User: The target is a HEPN domain from Gammaproteobacteria, and the binder is a 126-residue nanobody, numbered sequentially along its chain. How does the starting design sit?

Target: MKDLLGDDVQQNDEVEAYLAEMDADTLSARARNLSYVMSIAPDAGFAMPHESFLVFTEARDAFVSGLYVATLMLAQAFIEHRLQILMDELGEHSVAKKGISAILKRLLVLRPQHAFILNRVDQMRAFRNPFTHLKPFDHPYTIGQLSLAKRVDPREILFRNARESLSIMYTVAVIEWHR

Starting design: QVQLVESGGGLVQAGDSLRLSCAASGRTSSLGSVAWFRQAPGKEREFVAAIKLSSGSTYYADSVRGRFTISKDNAKNTVNLRMNSLKSEDTAIYYCAALSLANAMIYIEDYAYAYWGQGTQVTVSS

Predicted complex (target, then binder):
């Protein structure tokens, strides 16, 4: 059926066809990414504030969809939510307000048994920062400089770091921090 | 699309047992976890129990731990809630809810669940 200008009345058919093509083109990568998510998801149940839940699930869904910058940013936001809440739960209210760097330093003192994961959080924060805070092009953590230094495609570096950030996010979500 | 249908509700006496079933139909391969919630009159909907479909891992609210058992039946494509030692406080509409496969975790918050049944009434008289 066509309108007065000969255009199809249902232009949504063209949009749906485009989206179906994108779905087909990305299916294999999305399946690989979902399999990874399933492999790192713990069996533990947990509760979180509604905003933290939304950030957590969007980080996961962004990763599955191949949106790796979004994954890095959302995973970091969840981690900061969780650790800020933890600081308040531990009575460290002043530190909770000073930002993630201060929180990580304090938490290394209070929970040294978790130093391995806390150091990984700090490393991924440093990798994420150029995507949130504009850096000079020669800053060592920009994707361009990492690509040159490692002799690896920028897209591959981004993928690897998105995987790592998601793994950290899942670990931080279920750690028994109070022990 | 996934549809969830609860069955097995009814009127029982305190101390009795009852078994609820949640039958899933449609694209059930897209499900990762199934939970039971309940809502008593005038109260907020609360978590009861959940099962992770891939591993069979279970989680229970403190108010039902030791009395209720959640299980899956892969042959019938159902998730069941066996309720023992029922109390008047267990009187509620019981809802089956489900999370997508990508949600390979158990949540106790109702807003996390994408699919919901219409509910089945359980009434425990003293």
């Amino acid at each position: 059926m066509k309108d007065l200008l000969g255009d199809d009345v249902q232009q949504n058919d063209e949009v749906e066809a485009y989206l179906a093509e994108m779905d087909a083109d990305t299916l294999s990568a999305r399946a690989r990414n979902l399999s990874y998510v399933m492999s790192i998801a713990p069996d533990a149940g947990f509760a979180m504030p509604h905003e933290s839940f939304l950030v957590f699930t969007e980080a996961r869904d962004a990763f599955v969809s191949g949106l790796y910058v979004a994954t890095l940013m959302l995973a970091q936001a969840f981690i900061e939510h969780r650790l800020q809440i933890l600081m308040d739960e531990l009575g460290e209210h002043s530190v909770a307000k000073k930002g993630i760097s201060a929180i990580l330093k304090r938490l290394l003192v209070l929970r040294p048994q978790h130093a391995f994961i806390l150091n990984r959080v700090d490393q991924m924060r440093a990798f994420r920062n150029p995507f949130t805070h504009l850096k000079p092009f020669d800053h060592p953590y920009t994707i361009g400089q990492l690509s040159l230094a490692k002799r690896v495609d920028p897209r591959e570096i981004l993928f690897r770091n998105a995987r790592e950030s998601l793994s950290i996010m899942y670990t931080v979500a279920v750690i028994e921090w109070h022990r | 699309q996934v549809q969830l249908v609860e069955s097995g509700g009814g009127l029982v006496q305190a101390g009795d047992s009852l078994r609820l079933s949640c039958a899933a139909s449609g694209r059930t391969s897209s499900l990762g976890s199934v939970a039971w919630f309940r809502q008593a009159p005038g109260k907020e909907r609360e978590f009861v129990a959940a099962i992770k479909l891939s591993s069979g891992s279970t989680y229970y609210a403190d108010s039902v731990r030791g009395r209720f058992t959640i299980s899956k039946d892969n042959a019938k494509n159902t998730v069941n809630l066996r309720m023992n030692s029922l109390k008047s406080e267990d009187t509620a509409i019981y809802y089956c809810a489900a999370l997508s496969l990508a949600n390979a975790m158990i949540y106790i918050e109702d807003y996390a669940y994408a699919y919901w049944g219409q509910g089945t009434q359980v009434t425990v008289s003293s």

Reply: It has no reliable placement on the target, so no contacts can be assigned to it. Every structure and effect on binding here is presumably a reasonable guess from a prediction, and none is measured. Each variant is built on the best design so far and compared with it.

User: Take L101V/A104W/M105W, in the binder's CDR3, where the old residues have no known partners. Does it disrupt association with the target?

Reply: Yes, association is predicted to suffer, and the starting design stays. The variant finds no settled position either. Adjacent tryptophans add considerable bulk to the loop, but no contacts explain the result.

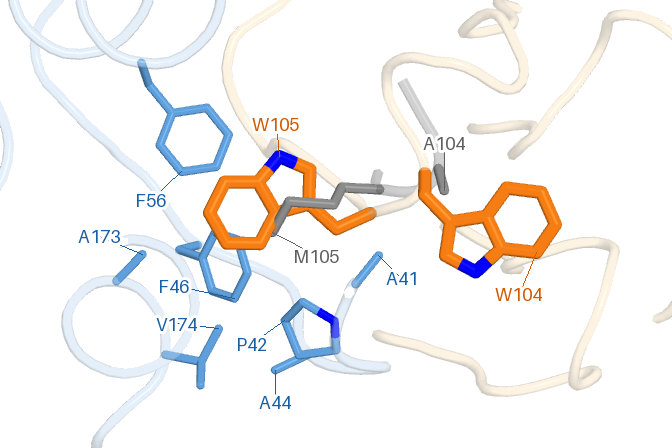
Close-up of A104W and M105W near target A41, F46 and F56, with old side chains in gray, new ones in orange and target residues in blue. The close-ups each come from a single predicted structure, whose polar contacts are dashed; the text follows the consensus of the predictions, so the two can differ.

User: I106 is also in CDR3, with no assigned contacts. Would I106G tighten or loosen the grip?

Reply: Loosen it, by the prediction, so I106 stays. The placement remains uncertain. Glycine removes a hydrophobic side chain and frees the backbone, which may make the loop harder to order.

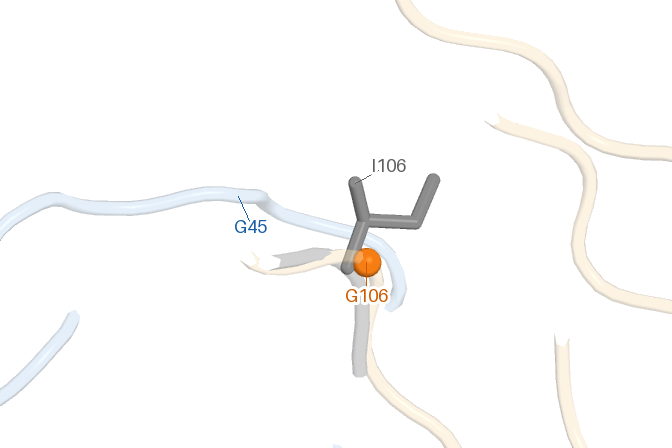
Close-up of I106G with target G45.

User: I need a short answer: what is the expected effect of Y111D, at another CDR3 position without known partners?

Reply: It is expected to diminish binding and is dropped. A small, charged side chain replaces an aromatic ring, but without a dependable structure the cause is unclear.

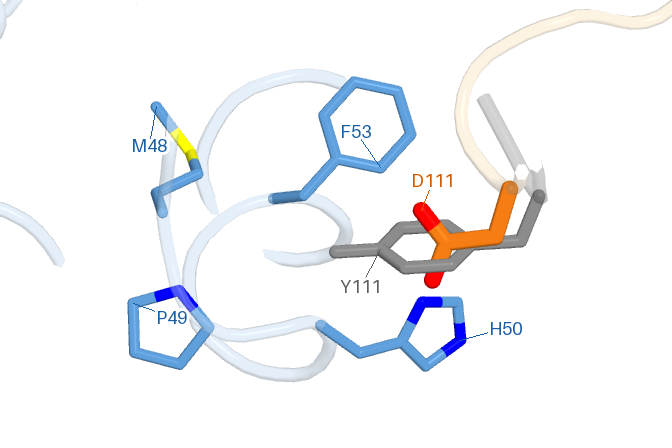
Close-up of Y111D with target M48, H50 and F53.

User: S57Y/M105R/Y107P changes one CDR2 residue and two in CDR3, none with established contacts. Does it disrupt association?

Reply: Yes, the prediction is poorer, and the starting design remains the best so far. The binder is still not clearly placed. Arginine adds charge and proline restricts the backbone, but their effects cannot be separated from that of the tyrosine.

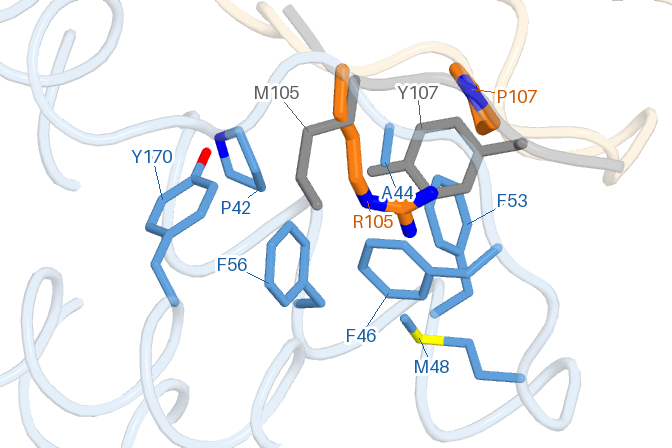
Close-up of M105R and Y107P with target F46, M48, F53 and F56.

User: Would L101A/Y107F/Y111L tighten or loosen the grip? These CDR3 residues have no defined contacts either.

Reply: It is predicted to loosen it, and none of the edits is kept. No credible arrangement emerges, so this says little about any one of them.

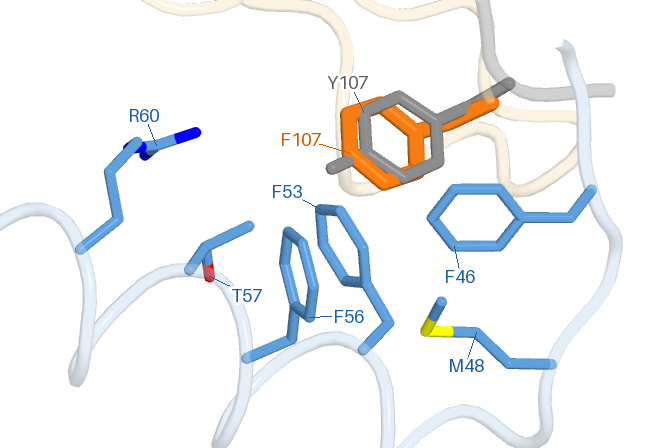
Close-up of Y107F with target F46, M48, F53 and F56.

User: What is the expected effect of Y107F/E109Q, again at CDR3 positions without assigned partners?

Reply: It is expected to enhance binding and becomes the best design so far. The nanobody now takes a defined position. Its F107 nestles against target F46, M48, F53 and F56, while Q109 lies against target A47 and M48 and hydrogen-bonds to the M48 backbone.

Losing the tyrosine hydroxyl plausibly suits that hydrophobic patch, and glutamine can donate a hydrogen bond where glutamate normally cannot. Neither edit can take the credit alone, and Y107F also appears in the previous, poorer variant.

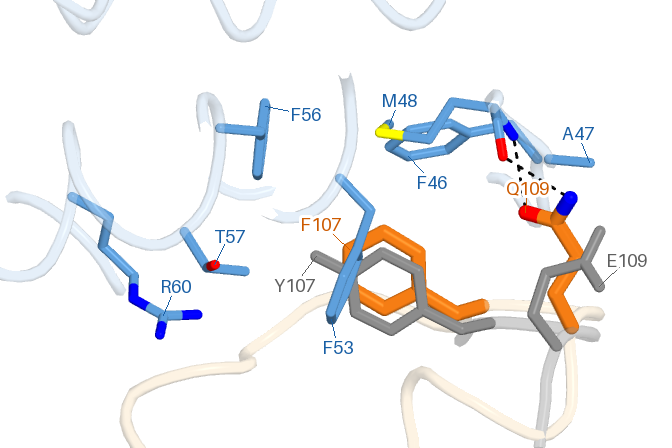
Close-up of Y107F/E109Q with target F46, A47, M48, F53 and F56.

User: In this arrangement, binder Y111 rests against target H50 and F53 and hydrogen-bonds to the backbone of target M48. Does Y111S disrupt association?

Reply: Yes, predicted association weakens, so Y111 stays. The binder loses its defined position. Serine retains a hydroxyl but is probably too short to reach the same partners, and it has no ring to lay against H50 and F53.

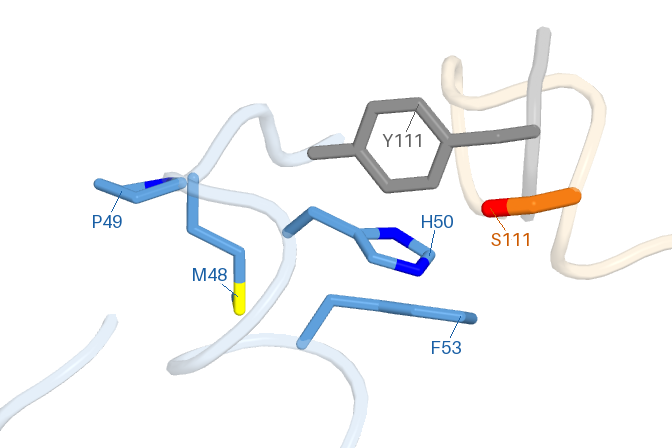
Close-up of Y111S with target M48, H50 and F53.

User: Binder A102, in CDR3, touches target R60 and hydrogen-bonds to it through its own backbone. Y111 has the contacts just described. Would A102G/Y111L tighten or loosen the grip?

Reply: Loosen it, according to the model, and both edits are discarded. The placement becomes unreliable again. Leucine may be a poor substitute for a flat ring, or glycine may unsettle the loop beside R60.

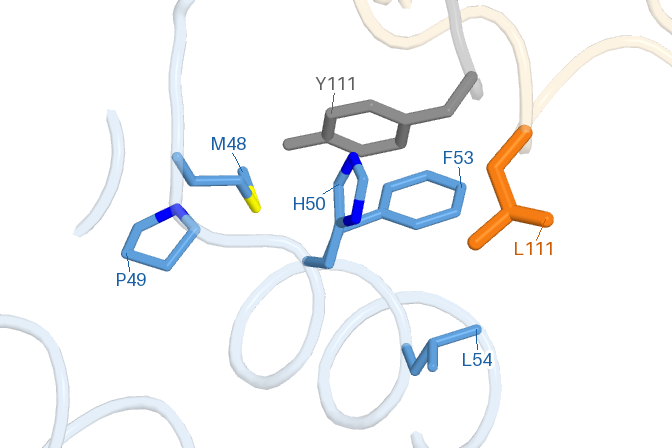
Close-up of Y111L with target M48, H50 and F53.

User: Y111F changes that same tyrosine, with its ring against target H50 and F53 and its bond to M48. What is the expected effect?

Reply: It is expected to enhance binding, so F111 joins F107 and Q109 in the best design so far. The ring still meets H50 and F53, while the hydrogen bond disappears. Given the serine and leucine variants, the ring seems to be what matters. The contacts do not explain the gain, though the hydroxyl may cost more to bury than its bond repays.

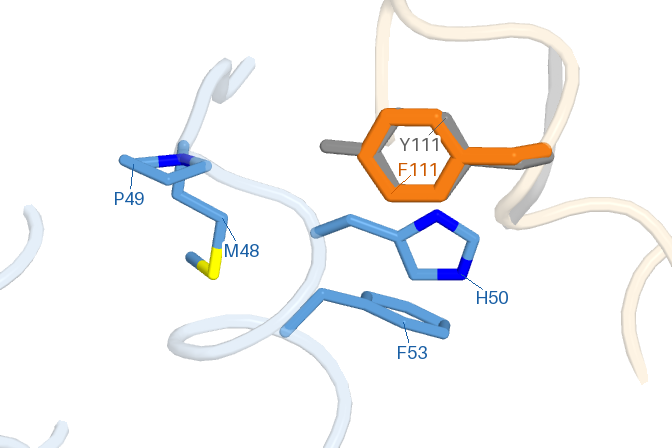
Close-up of Y111F with target M48, H50 and F53.

User: In CDR3, N103 hydrogen-bonds to target R60, and M105 sits among target A41, F46, F56 and Y170. I106 touches target G45 and shares a backbone hydrogen bond with F46. Does N103Y/M105I/I106G disrupt association?

Reply: Yes, predicted association falls sharply, and the edits are dropped. Y103 leans on target R60 and D61 but lacks the hydrogen bond. I105 keeps methionine's neighbors, while G106 keeps the backbone bond and loses G45. The missing bond to R60 and a floppier loop are both plausible causes, though neither is isolated.

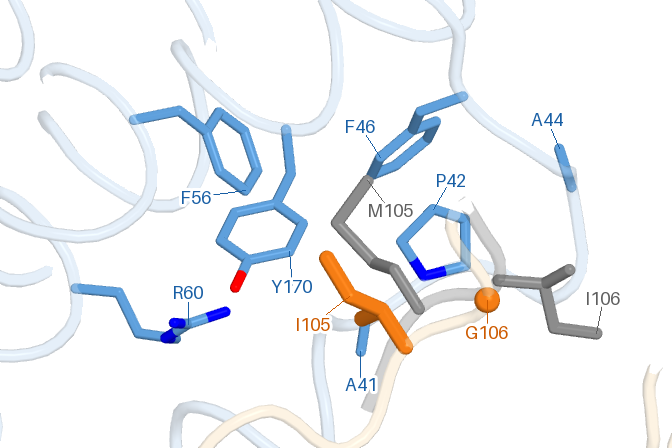
Close-up of M105I and I106G with target A41, F46, F56 and Y170.

User: Would M105K alone tighten or loosen the grip, given methionine's contacts with target A41, F46, F56 and Y170?

Reply: It is predicted to loosen it greatly, so M105 stays. The binder can no longer be placed with confidence. Lysine is similarly long and flexible, so the likely problem is its charge in a largely hydrophobic recess.

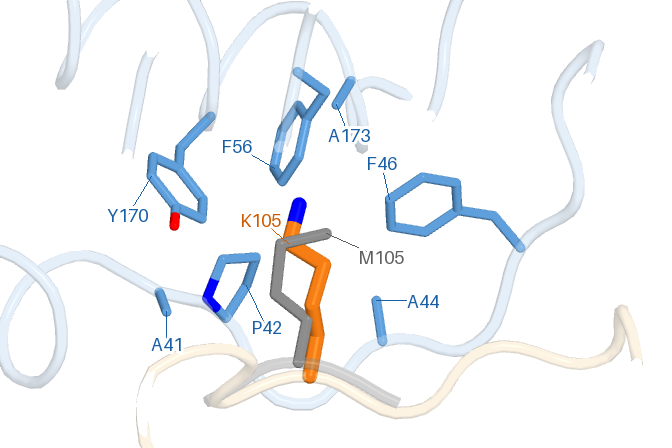
Close-up of M105K with target A41, F46, F56 and Y170.

User: In CDR2, K52 forms a salt bridge with target D43, and Y59 lies against target G45. In CDR3, A112 touches target F53. What is the expected effect of K52Q/Y59L/A112T?

Reply: It is expected to diminish binding and is not carried forward. Q52 only grazes D43, L59 only brushes G45, and T112 still meets F53. CDR2 probably loses some of its hold on the target loop, although the edits are not tested separately.

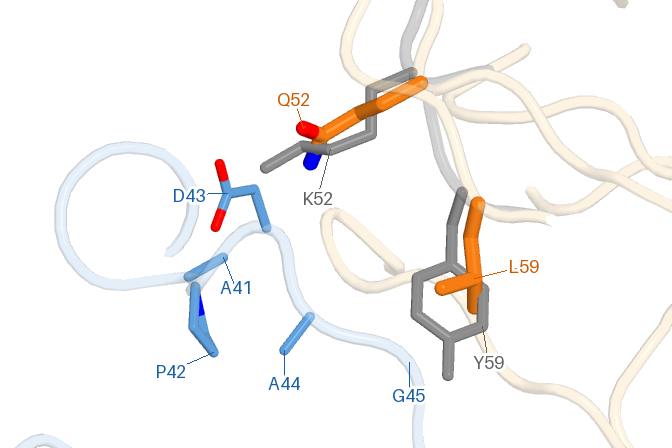
Close-up of K52Q and Y59L with target D43 and G45.

User: Binder F111 rests against target H50 and F53. Does F111I disrupt association?

Reply: Yes, severely in the prediction, so F111 is retained. No stable placement remains. Isoleucine is hydrophobic too, but branched rather than flat, which supports the inference that this spot wants an aromatic ring.

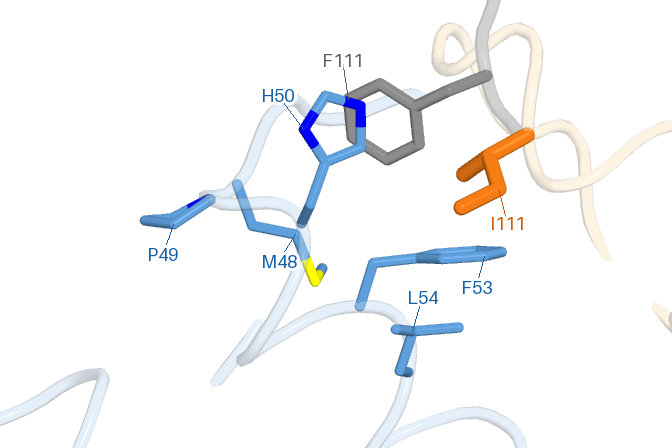
Close-up of F111I with target H50 and F53.

User: Binder A104, in CDR3, touches target M38. Would A104L tighten or loosen the grip?

Reply: The modelled grip loosens, and alanine stays. L104 still reaches M38, but neighboring M105 loses contact with target A41. The larger side chain may nudge the loop out of place.

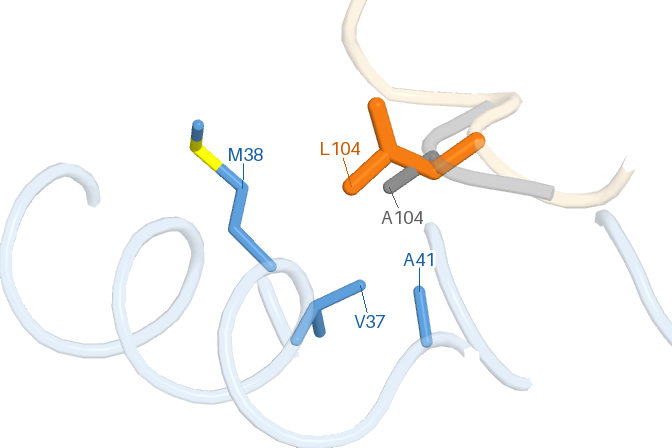
Close-up of A104L with target V37, M38 and A41.

User: Binder K52 has its salt bridge to target D43. I106 touches target G45, I108 in CDR3 touches target A47, and both make backbone hydrogen bonds with target F46. What is the expected effect of K52Y/I106F/I108W?

Reply: It is expected to enhance binding and becomes the best design so far. Y52 gives up the salt bridge, lies against D43 and hydrogen-bonds to the backbone of target P42 and A44. W108 covers G45, F46 and A47.

CDR3 also rearranges. F106 now occupies the patch of target F46, M48, F53 and F56 and reaches T57, while F107 moves over to G45. M105 leaves F56 and takes over the backbone bonding to F46. In CDR2, S55 gains a hydrogen bond to D43, S57 loses its close packing there, and Y59 leaves G45.

The larger rings probably cover the target loop more fully while keeping a phenylalanine in the hydrophobic patch, but the gain belongs to the edits together.

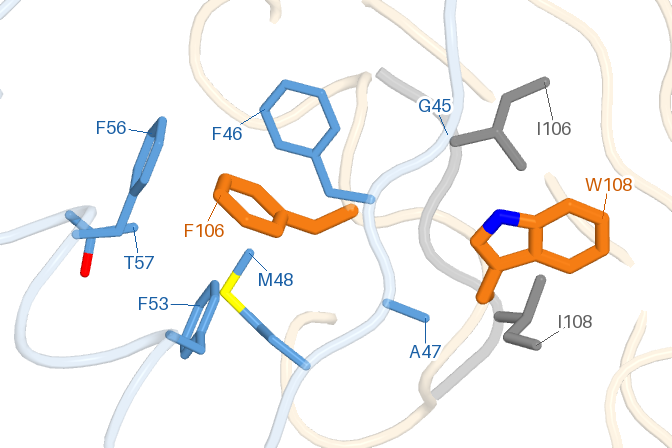
Close-up of I106F and I108W with target G45, F46, A47, M48, F53 and F56, with the old binder laid onto the new pose.

User: Which design is best overall?

Reply: That last one, carrying K52Y/I106F/Y107F/I108W/E109Q/Y111F. Its predicted binding is far better than the starting design's, although the modelled interface is only moderately confident.

Final design: QVQLVESGGGLVQAGDSLRLSCAASGRTSSLGSVAWFRQAPGKEREFVAAIYLSSGSTYYADSVRGRFTISKDNAKNTVNLRMNSLKSEDTAIYYCAALSLANAMFFWQDFAYAYWGQGTQVTVSS

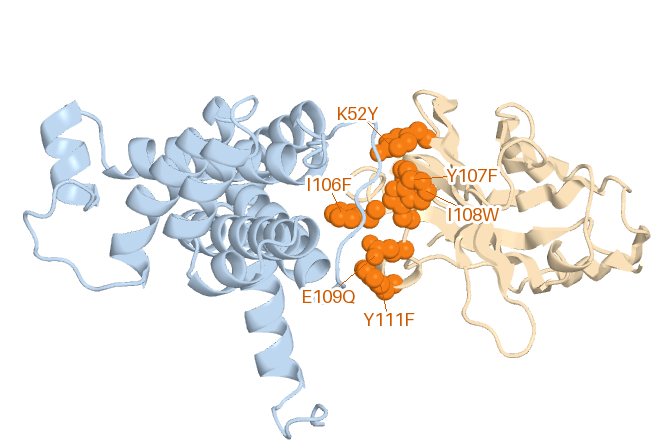
The whole final complex, with the target in pale blue, the binder in pale orange and side chains that differ from the start as orange spheres.

User: What does this target want from a binder?

Reply: The predictions favor aromatic side chains over the target's loop from A41 to P49 and the helical face beside it. Binder F106 fills the hydrophobic patch around target F46, M48, F53 and F56, with F107 and W108 covering the loop. Position 111 favors a ring against target H50 and F53, preferably phenylalanine, with A112 alongside.

Polar contacts surround this core. Binder Q109 and the M105 backbone hydrogen-bond to the loop's main chain, as does Y52. Binder S55, S57 and Y59 all hydrogen-bond to target D43, while N103 and the A102 backbone engage target R60.

The predictions disfavor positive charge at binder position 105, extra bulk at 104, glycine at 106 and non-aromatic residues at 111. Because the loop rearranges and several edits occur only in combination, these preferences may depend on the surrounding sequence.